# Mutating a minibinder against a four helix bundle protein

The target is a four helix bundle protein from the PVC group, or possibly one domain of it.

Target sequence: MEEKRHVLSSDSSERIFGKHSGFRKLRAYQLAELCYDFTCRFCELYIPPKDRHHDQMVQAARSGFQNIREGSELSATTKKLELNLTNVARGSLGELHKDYKKYLERKHLPLWETENATLFGEARNLRPESLAEAAGWINRSDRQQSREERAANLGAVLSAQAHYLVEKLLARQAEDFESDGGFSDRLYKARTNHRQNGQNGKGE

Starting binder sequence: RFSPAQKDKIIAIAERLVEQLAGINSKMKKKAQAELKKYLEDNPVDSLDDAEDLFDFAIYLFEIARRR

Backbone model:
Amino acid sequence: MEEKRHVLSSDSSERIFGKHSGFRKLRAYQLAELCYDFTCRFCELYIPPKDRHHDQMVQAARSGFQNIREGSELSATTKKLELNLTNVARGSLGELHKDYKKYLERKHLPLWETENATLFGEARNLRPESLAEAAGWINRSDRQQSREERAANLGAVLSAQAHYLVEKLLARQAEDFESDGGFSDRLYKARTNHRQNGQNGKGE
Amino acid sequence: RFSPAQKDKIIAIAERLVEQLAGINSKMKKKAQAELKKYLEDNPVDSLDDAEDLFDFAIYLFEIARRR
């Protein structure tokens, strides 16, 4: 026997809306967008426009938040495409994190994650909510590390934190997909009709 | 089955994914955009399965261009 519930108009709308289109409230989206703002500023200051790393980093950061937004917009149509786009965002933030670490390596600057646990902890605990807050921390350096070193290490931290939050978002989306009657009965690669390239392995 | 508006949105998002190559691989971007255009001419997007195939292909184009 099922009890009929009273439907609340405004609460029901917000619940449905937040379930399918509330991406602006997602911590993963907010941090990914901050990573984009931060990375644009970082590249303006430290990577010449002619250096291909400039556009590579900016584009990876853009992909990090933009695909979360667009995946959320598709969620009412297809949860599987939402998963696909969130996974692209996750991969792009992973590449951005590697780009910051490679920057430090190229500049012969220490990566705090492996070379200075105290400074790494400080950066991880900063949790800036705006570009201005992050910039303030970088510019207030105690003069033991350059602004460049502090900026690149904070960028590595922020991109790793964003990557982690997007992984959690992706895991939750996968659970919601299965709970909503979506079946995980197919691997994406089981649908194998991409004749262009990497799918040619099926021709065996 | 998708409505025309849903189909247009799905296609637009796939095109935007390939567009994200701008500035990184401009030559590869033009090539990937041409490949996507040809794919869409040959493969109508009428079902969820078609949409999934489209995104598998668009993501593939994006990933090979990003790796160079």
């Amino acid at each position: 026997m099922e009890e009929k519930r009273h439907v609340l108009s405004s609460d029901s709308s917000e619940r449905i809306f937040g379930k399918h289109s509330g991406f602006r409230k997602l911590r993963a989206y907010q941090l990914a967008e901050l990573c984009y703002d931060f990375t644009c500023r970082f590249c303006e200051l430290y990577i010449p426009p002619k250096d291909r790393h400039h556009d590579q980093m900016v584009q990876a950061a853009r992909s990090g938040f933009q695909n979360i937004r667009e995946g959320s917009e598709l969620s009412a149509t297809t949860k599987k495409l939402e998963l696909n786009l969130t996974n692209v965002a996750r991969g792009s933030l992973g590449e951005l994190h590697k780009d910051y670490k490679k920057y430090l390596e190229r500049k012969h600057l220490p990566l705090w994650e492996t070379e200075n646990a105290t400074l790494f902890g400080e950066a991880r605990n900063l949790r800036p909510e705006s570009l201005a807050e992050a910039a303030g921390w970088i510019n207030r350096s105690d003069r033991q590390q350059s602004r460049e070193e502090r900026a690149a290490n904070l960028g590595a931290v922020l991109s790793a934190q964003a990557h982690y939050l997007v992984e959690k978002l992706l895991a939750r989306q996968a659970e919601d997909f299965e709970s909503d009657g979506g079946f995980s009965d197919r691997l994406y690669k089981a649908r194998t009709n991409h004749r262009q390239n990497g799918q040619n392995g099926k021709g065996e | 089955r998708f409505s025309p508006a849903q189909k247009d949105k799905i296609i637009a998002i796939a095109e935007r994914l390939v567009e994200q190559l701008a500035g990184i691989n401009s030559k590869m971007k033009k090539k990937a955009q041409a490949e996507l255009k040809k794919y869409l001419e040959d493969n109508p997007v009428d079902s969820l399965d078609d949409a999934e195939d489209l995104f598998d292909f668009a993501i593939y184009l994006f990933e090979i261009a990003r790796r160079r």

All structures and binding effects described here are predicted by computation, not measured.

## Design 1: D56F, F57R and R68K

In the starting binder, our first running best, Phe57 on helix 3 rests against target Gln196. Its neighbour Asp56 grazes target Asn84 and His194, and the terminal Arg68 grazes target Gln56.

Against the running best, the predicted outcome is a wash. The binder shifts and Phe56 meets target Arg186, while Arg57 and Lys68 find no lasting partner. Gains and losses may cancel, and the mutations are dropped.

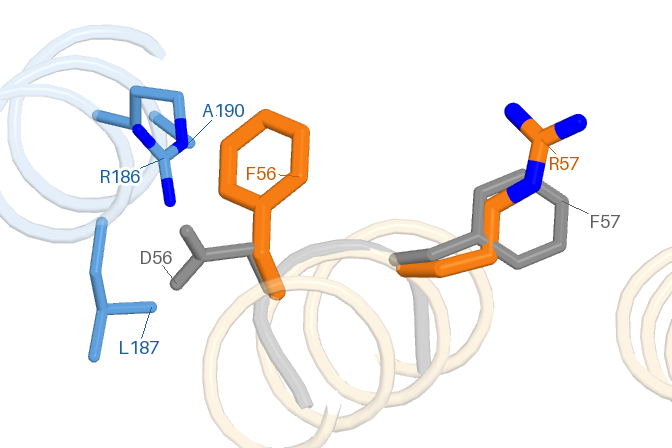
D56F and F57R near target Arg186, Leu187 and Ala190, with the old binder overlaid on the new pose, old side chains gray, new ones orange and target residues blue. These views use one predicted model apiece and draw its polar contacts as dashes; some don't hold up in repeat predictions, and the text doesn't count them.

## Design 2: R66K

Binder Arg66, late in helix 3, lies against target Glu95.

Modelled engagement of the target is essentially unchanged. Lys66 keeps the contact and forms a salt bridge with that glutamate, so either positive side chain seems to serve in this setting. Arg66 stays.

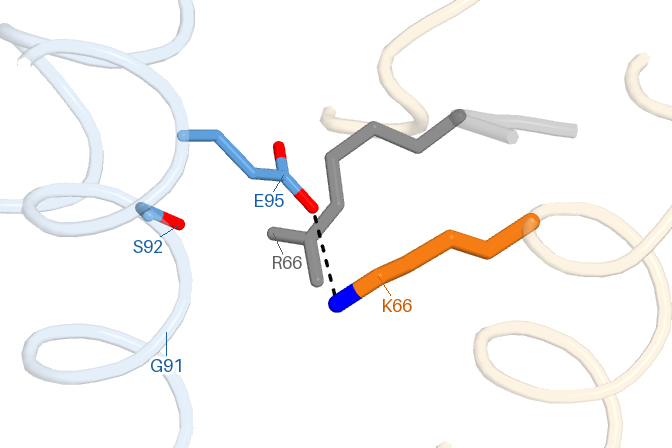
R66K beside target Gly91, Ser92 and Glu95.

## Design 3: Q20D, Y60K and R66K

On binder helix 1, Gln20 contacts target Gln59 and Ser63, hydrogen bonding to the former through its backbone and also to target Asn67. On helix 3, Tyr60 skims target Gln196 and Asn197, and Arg66 meets target Glu95.

The combination is likely neutral for binding. In a shifted pose, Asp20 forms a salt bridge with target Arg62, Lys60 has no stable partner, and Lys66 still meets target Glu95. The new charge pair may offset the lost hydrogen bonds. None of the three is kept.

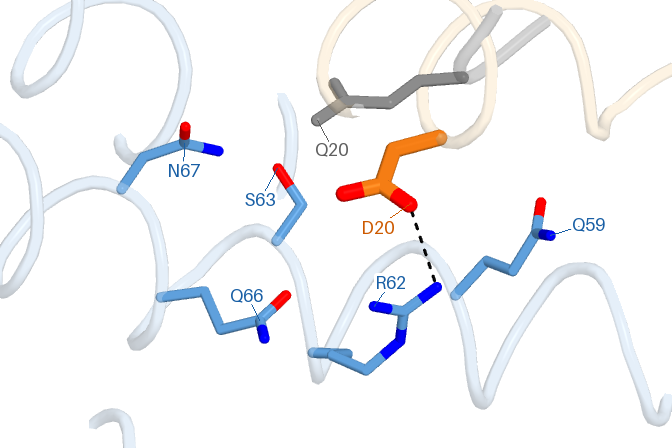
Q20D among target Gln59, Arg62, Ser63, Gln66 and Asn67.

## Design 4: Y60D

Binder Tyr60 makes only glancing contact with target Gln196 and Asn197.

The variant is predicted to bind about as strongly as the running best. Asp60 has no lasting hold on the target, which suggests that the ring contributes little. The starting binder remains the running best.

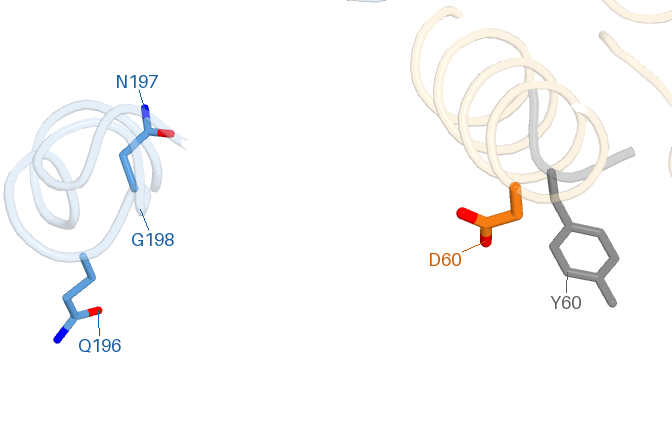
Y60D near target Gln196, Asn197 and Gly198.

## Design 5: Q6L, S26P and F55I

Binder Gln6 on helix 1 brushes target Thr77, Ser26 on helix 2 has no regular partner, and Phe55 on helix 3 sits against target Leu81 and Leu85.

Computed affinity comes out ahead of the running best. Leu6 lightly touches target Leu74 and Thr77, Pro26 makes no firm contact, and Ile55 retains target Leu81. The binder resettles: Glu52 gains a hydrogen bond to target Thr78 and contact with Leu81, and binder Asp56 forms a salt bridge with target Lys80.

A smaller hydrophobic side chain at position 55 may let helix 3 seat better, but no single mutation can take the credit. All three are carried forward.

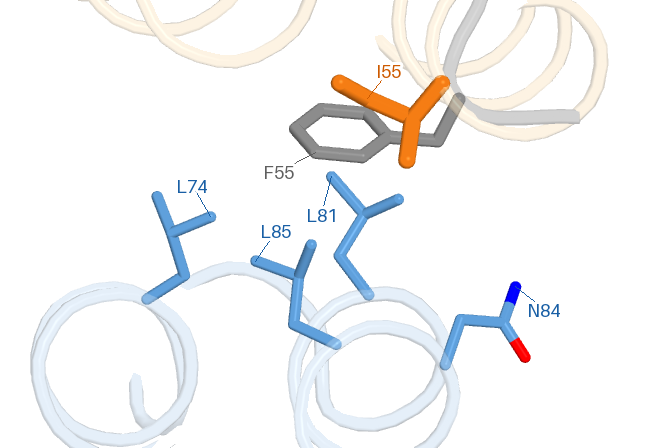
F55I among target Leu74, Leu81, Asn84 and Leu85.

## Design 6: K9R, R16Q and L17V

On binder helix 1, Lys9 forms a salt bridge with target Glu73 and leans on Leu74. Binder Arg16 pairs with target Glu70, and binder Leu17 just reaches target Asn67, Leu85 and Val88.

The predicted result is a large loss. Although Arg9 bridges both glutamates, Gln16 only grazes target Gln59 and Val17 loses touch. The pose moves, pulling binder Phe62 and Arg66 off target Val88 and Glu95. Removing the charge at position 16 is a plausible cause, though it is not isolated here. The set is discarded.

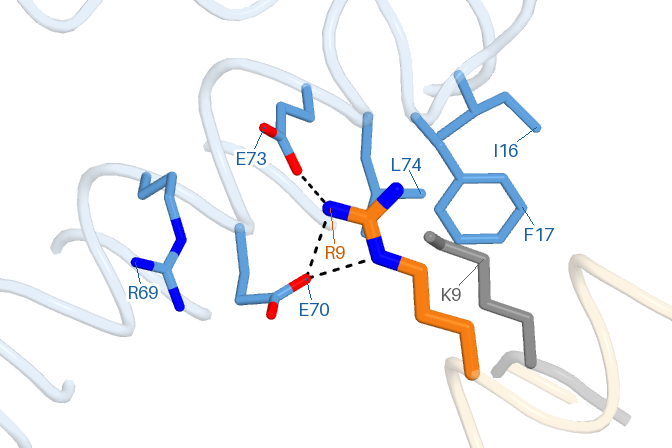
K9R near target Arg69, Glu70, Glu73 and Leu74.

## Design 7: L48I

Binder Leu48, early in helix 3, rests on target Thr78.

Predicted engagement holds about steady. The pose shifts, and Ile48 makes only light contact with target Thr77 and Thr78. This spot appears to tolerate a differently branched hydrophobic side chain. Leu48 is retained.

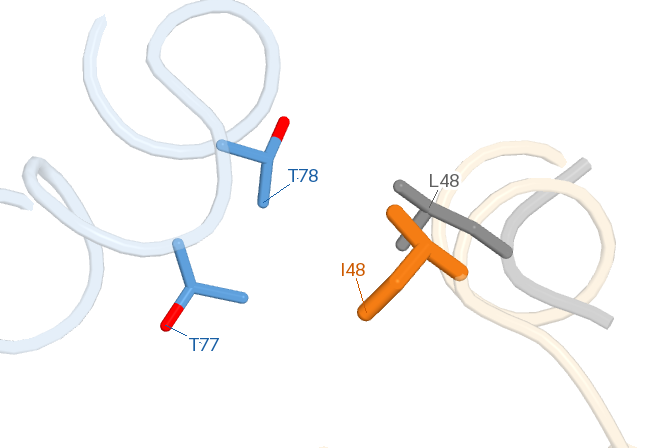
L48I beside target Thr77 and Thr78.

## Design 8: Q20N

In the running best, Gln20 lies against target Ser63 and hydrogen bonds to it and to target Gln66.

Q20N is expected to be neutral for binding. The shorter Asn20 merely brushes target Gln59, Arg62, Ser63 and Gln66. The lost hydrogen bonds apparently bring little net benefit, perhaps because water can replace them. The mutation is not kept.

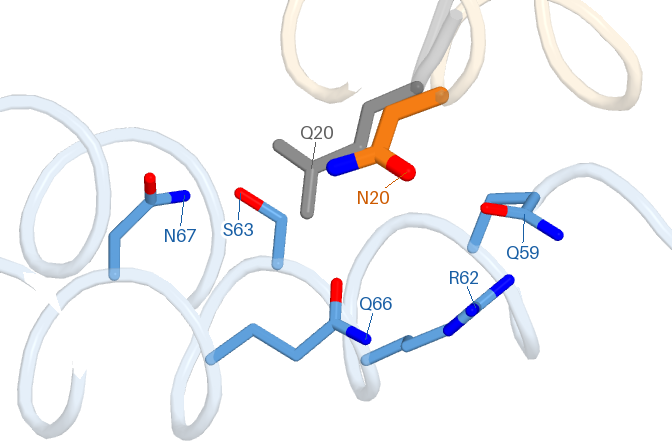
Q20N among target Gln59, Arg62, Ser63, Gln66 and Asn67.

## Design 9: Y39F

Tyr39, on binder helix 2, has no persistent contact with the target.

In the model, the variant binds about as well as the running best. Phe39 is likewise unengaged, so the hydroxyl group seems irrelevant to the interface. Tyr39 stays.

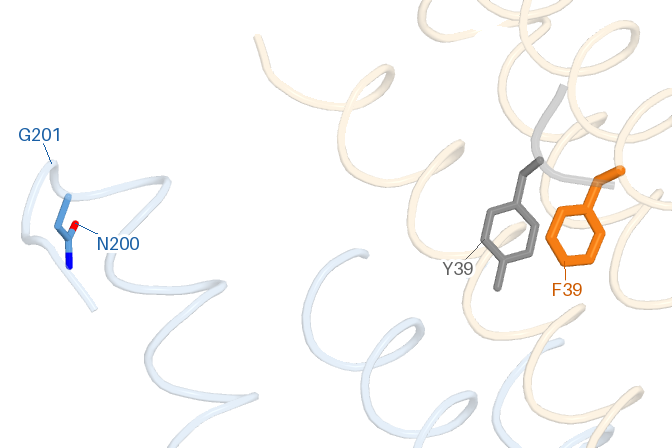
Y39F with target Asn200 and Gly201.

## Design 10: Q20D

Aspartate replaces binder Gln20, the hydrogen bond partner of target Ser63 and Gln66, this time as a lone mutation.

Predicted affinity beats that of the running best. Yet Asp20 only skims target Gln59, Ser63 and Asn67, so its contacts do not explain the gain. Since the similarly sized asparagine is neutral, charge may matter, perhaps through attraction to nearby target Arg62. Design 3 includes Q20D without a gain, but in a different background and with other mutations. Asp20 is carried forward.

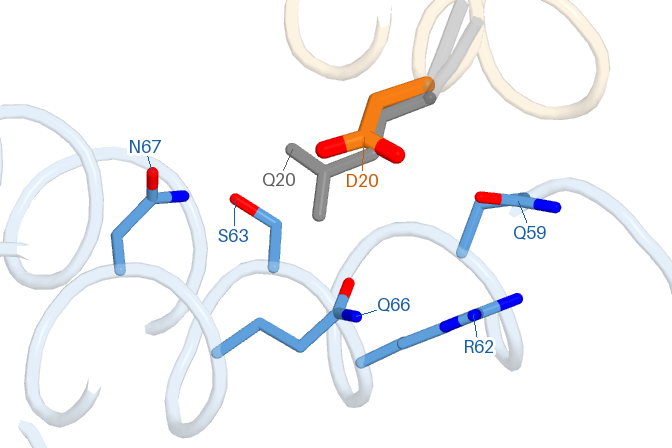
Q20D with target Gln59, Arg62, Ser63, Gln66 and Asn67.

## Design 11: R66K

Binder Arg66 now lies against both Gly91 and Glu95 of the target.

The computed outcome is a loss relative to the running best. Lys66 scarcely reaches target Glu95. The same mutation is neutral in design 2, so the current pose may depend on arginine's longer reach: tolerance in one background need not carry over to another. Arg66 stays.

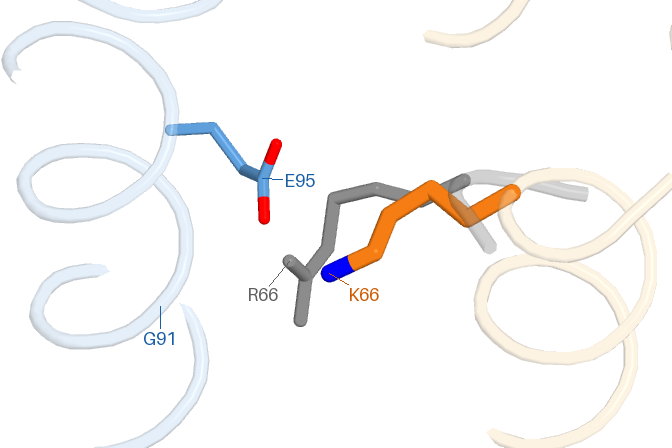
R66K beside target Gly91 and Glu95.

## Design 12: R16I

Binder Arg16 lies along target Gln66, hydrogen bonds to target Asn67 and forms a salt bridge with target Glu70.

Modelled engagement wanes sharply. Ile16 holds none of these partners and the pose shifts; a new salt bridge from binder Glu52 to target Lys80 does not compensate. A short, nonpolar side chain probably cannot satisfy this polar, acidic patch, a reading that also fits design 6. Arg16 is retained.

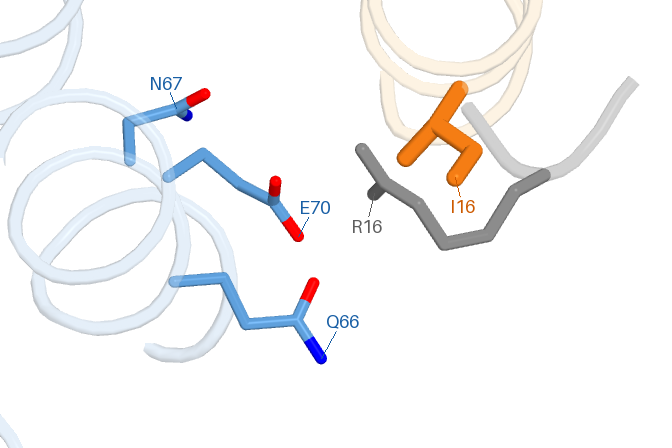
R16I facing target Gln66, Asn67 and Glu70.

## Design 13: D20N, K27R and D56A

Binder Asp20 lightly touches target Gln59, Ser63 and Asn67, while Lys27 on helix 2 has no stable partner. Binder Asp56 forms a salt bridge with target Lys80 and a hydrogen bond with target Asn84.

Together the mutations are likely detrimental to binding. In an altered pose, Asn20 hydrogen bonds to target Gln59, but Arg27 and Ala56 make no lasting contact. Losing either negative charge, or both, could account for the decline. All three are dropped.

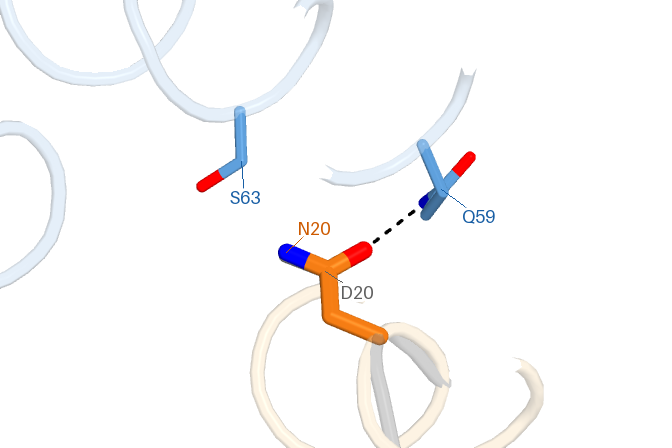
D20N near target Gln59 and Ser63, with the old binder overlaid on the new pose.

## Design 14: D56E

This mutation lengthens binder Asp56, the partner of target Lys80 and Asn84, by one methylene group.

The variant is predicted to bind more strongly than the running best. Glu56 keeps the salt bridge to target Lys80 but gives up the hydrogen bond to Asn84. The extra length may let the charges pair with less strain. Losing this acid is tolerated in design 1, perhaps because the starting pose lacks the bridge. Glu56 is carried forward.

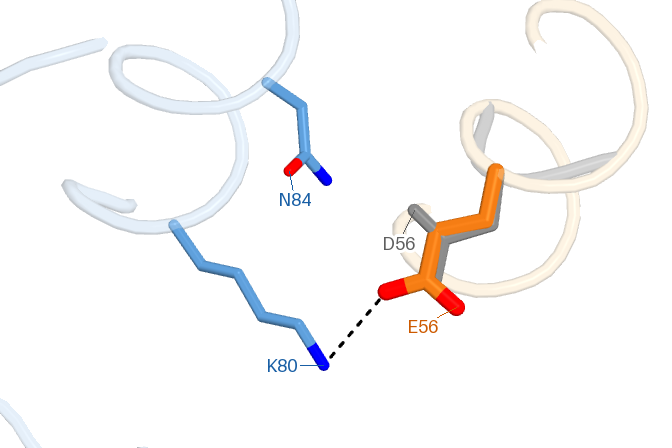
D56E beside target Lys80 and Asn84, with the old binder overlaid on the new pose.

## Design 15: R1E, I24V and R66K

Arg1, in the binder's opening loop, has no regular target contact. Ile24 on helix 1 makes backbone hydrogen bonds to target Arg52 and Gln56 and rests on Gln59. Binder Arg66 hydrogen bonds to target Ser92 and meets Glu95.

Expected affinity comes out behind the running best. Glu1 and Val24 have no firm partners, and Lys66 only grazes target Glu95. Given design 11, R66K could suffice to explain this, although the contacts lost at position 24 may contribute. The set is rejected.

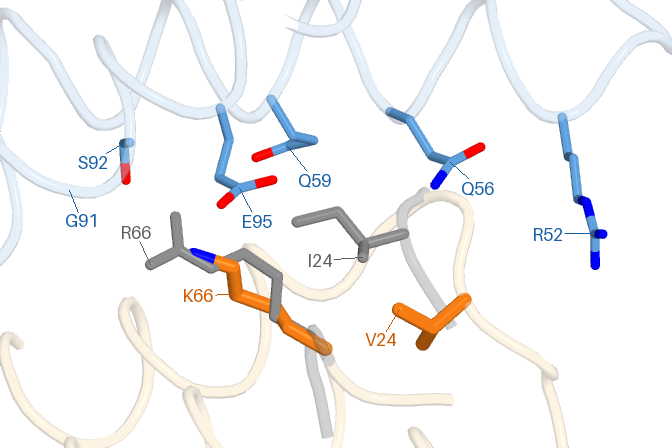
R66K and I24V with target Arg52, Gln56, Gln59, Gly91, Ser92 and Glu95.

## Design 16: A22G

Ala22 sits late in binder helix 1, without sustained target contact.

The predicted binding outcome is a loss. Gly22 is equally unengaged, so contacts offer no explanation. Glycine favors helices less than alanine does and may loosen the turn that positions binder Asp20 and Ile24. Ala22 stays.

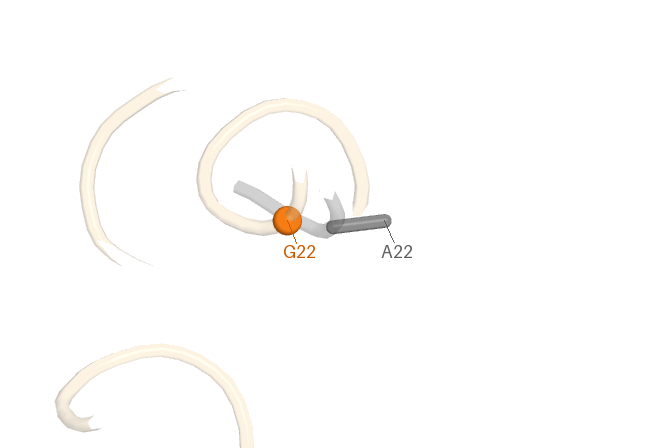
A22G, with no target residue close enough to be drawn.

## What this target wants from a binder

The overall best is design 14, which carries Q6L, Q20D, S26P, F55I and D56E. It is predicted to bind far better than the starting binder, and its interface is modelled with confidence.

Final binder sequence: RFSPALKDKIIAIAERLVEDLAGINPKMKKKAQAELKKYLEDNPVDSLDDAEDLIEFAIYLFEIARRR

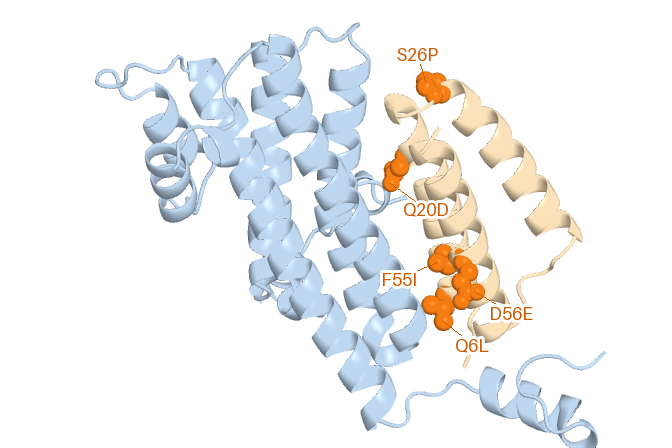
The final complex, with the target pale blue, the binder pale orange and side chains that differ from the start as orange spheres.

On binder helix 1, the predictions favor positive side chains facing the target's glutamates: Lys9 at Glu73 and, above all, Arg16 at Glu70. Position 20 does better with aspartate than with either amide in the later pose, and the backbone of Ile24 holds target Arg52 and Gln56.

The modelled hydrophobic contact sets binder Ile10, Ile13, Ile55, Ile59 and Phe62 against target Leu81, Leu85 and Val88, though only position 55 is varied here. Around it, helix 3 places Glu52 at target Thr78 and Asp53 at target Arg186. The predictions prefer glutamate at binder position 56 for target Lys80, and arginine at 66 for target Ser92 and Glu95.

They argue against uncharged replacements for binder Arg16, lysine at 66 in the final pose, glycine at 22, and probably removing the acids at 20 and 56. The changes tried at binder positions 39, 48 and 60 make little predicted difference.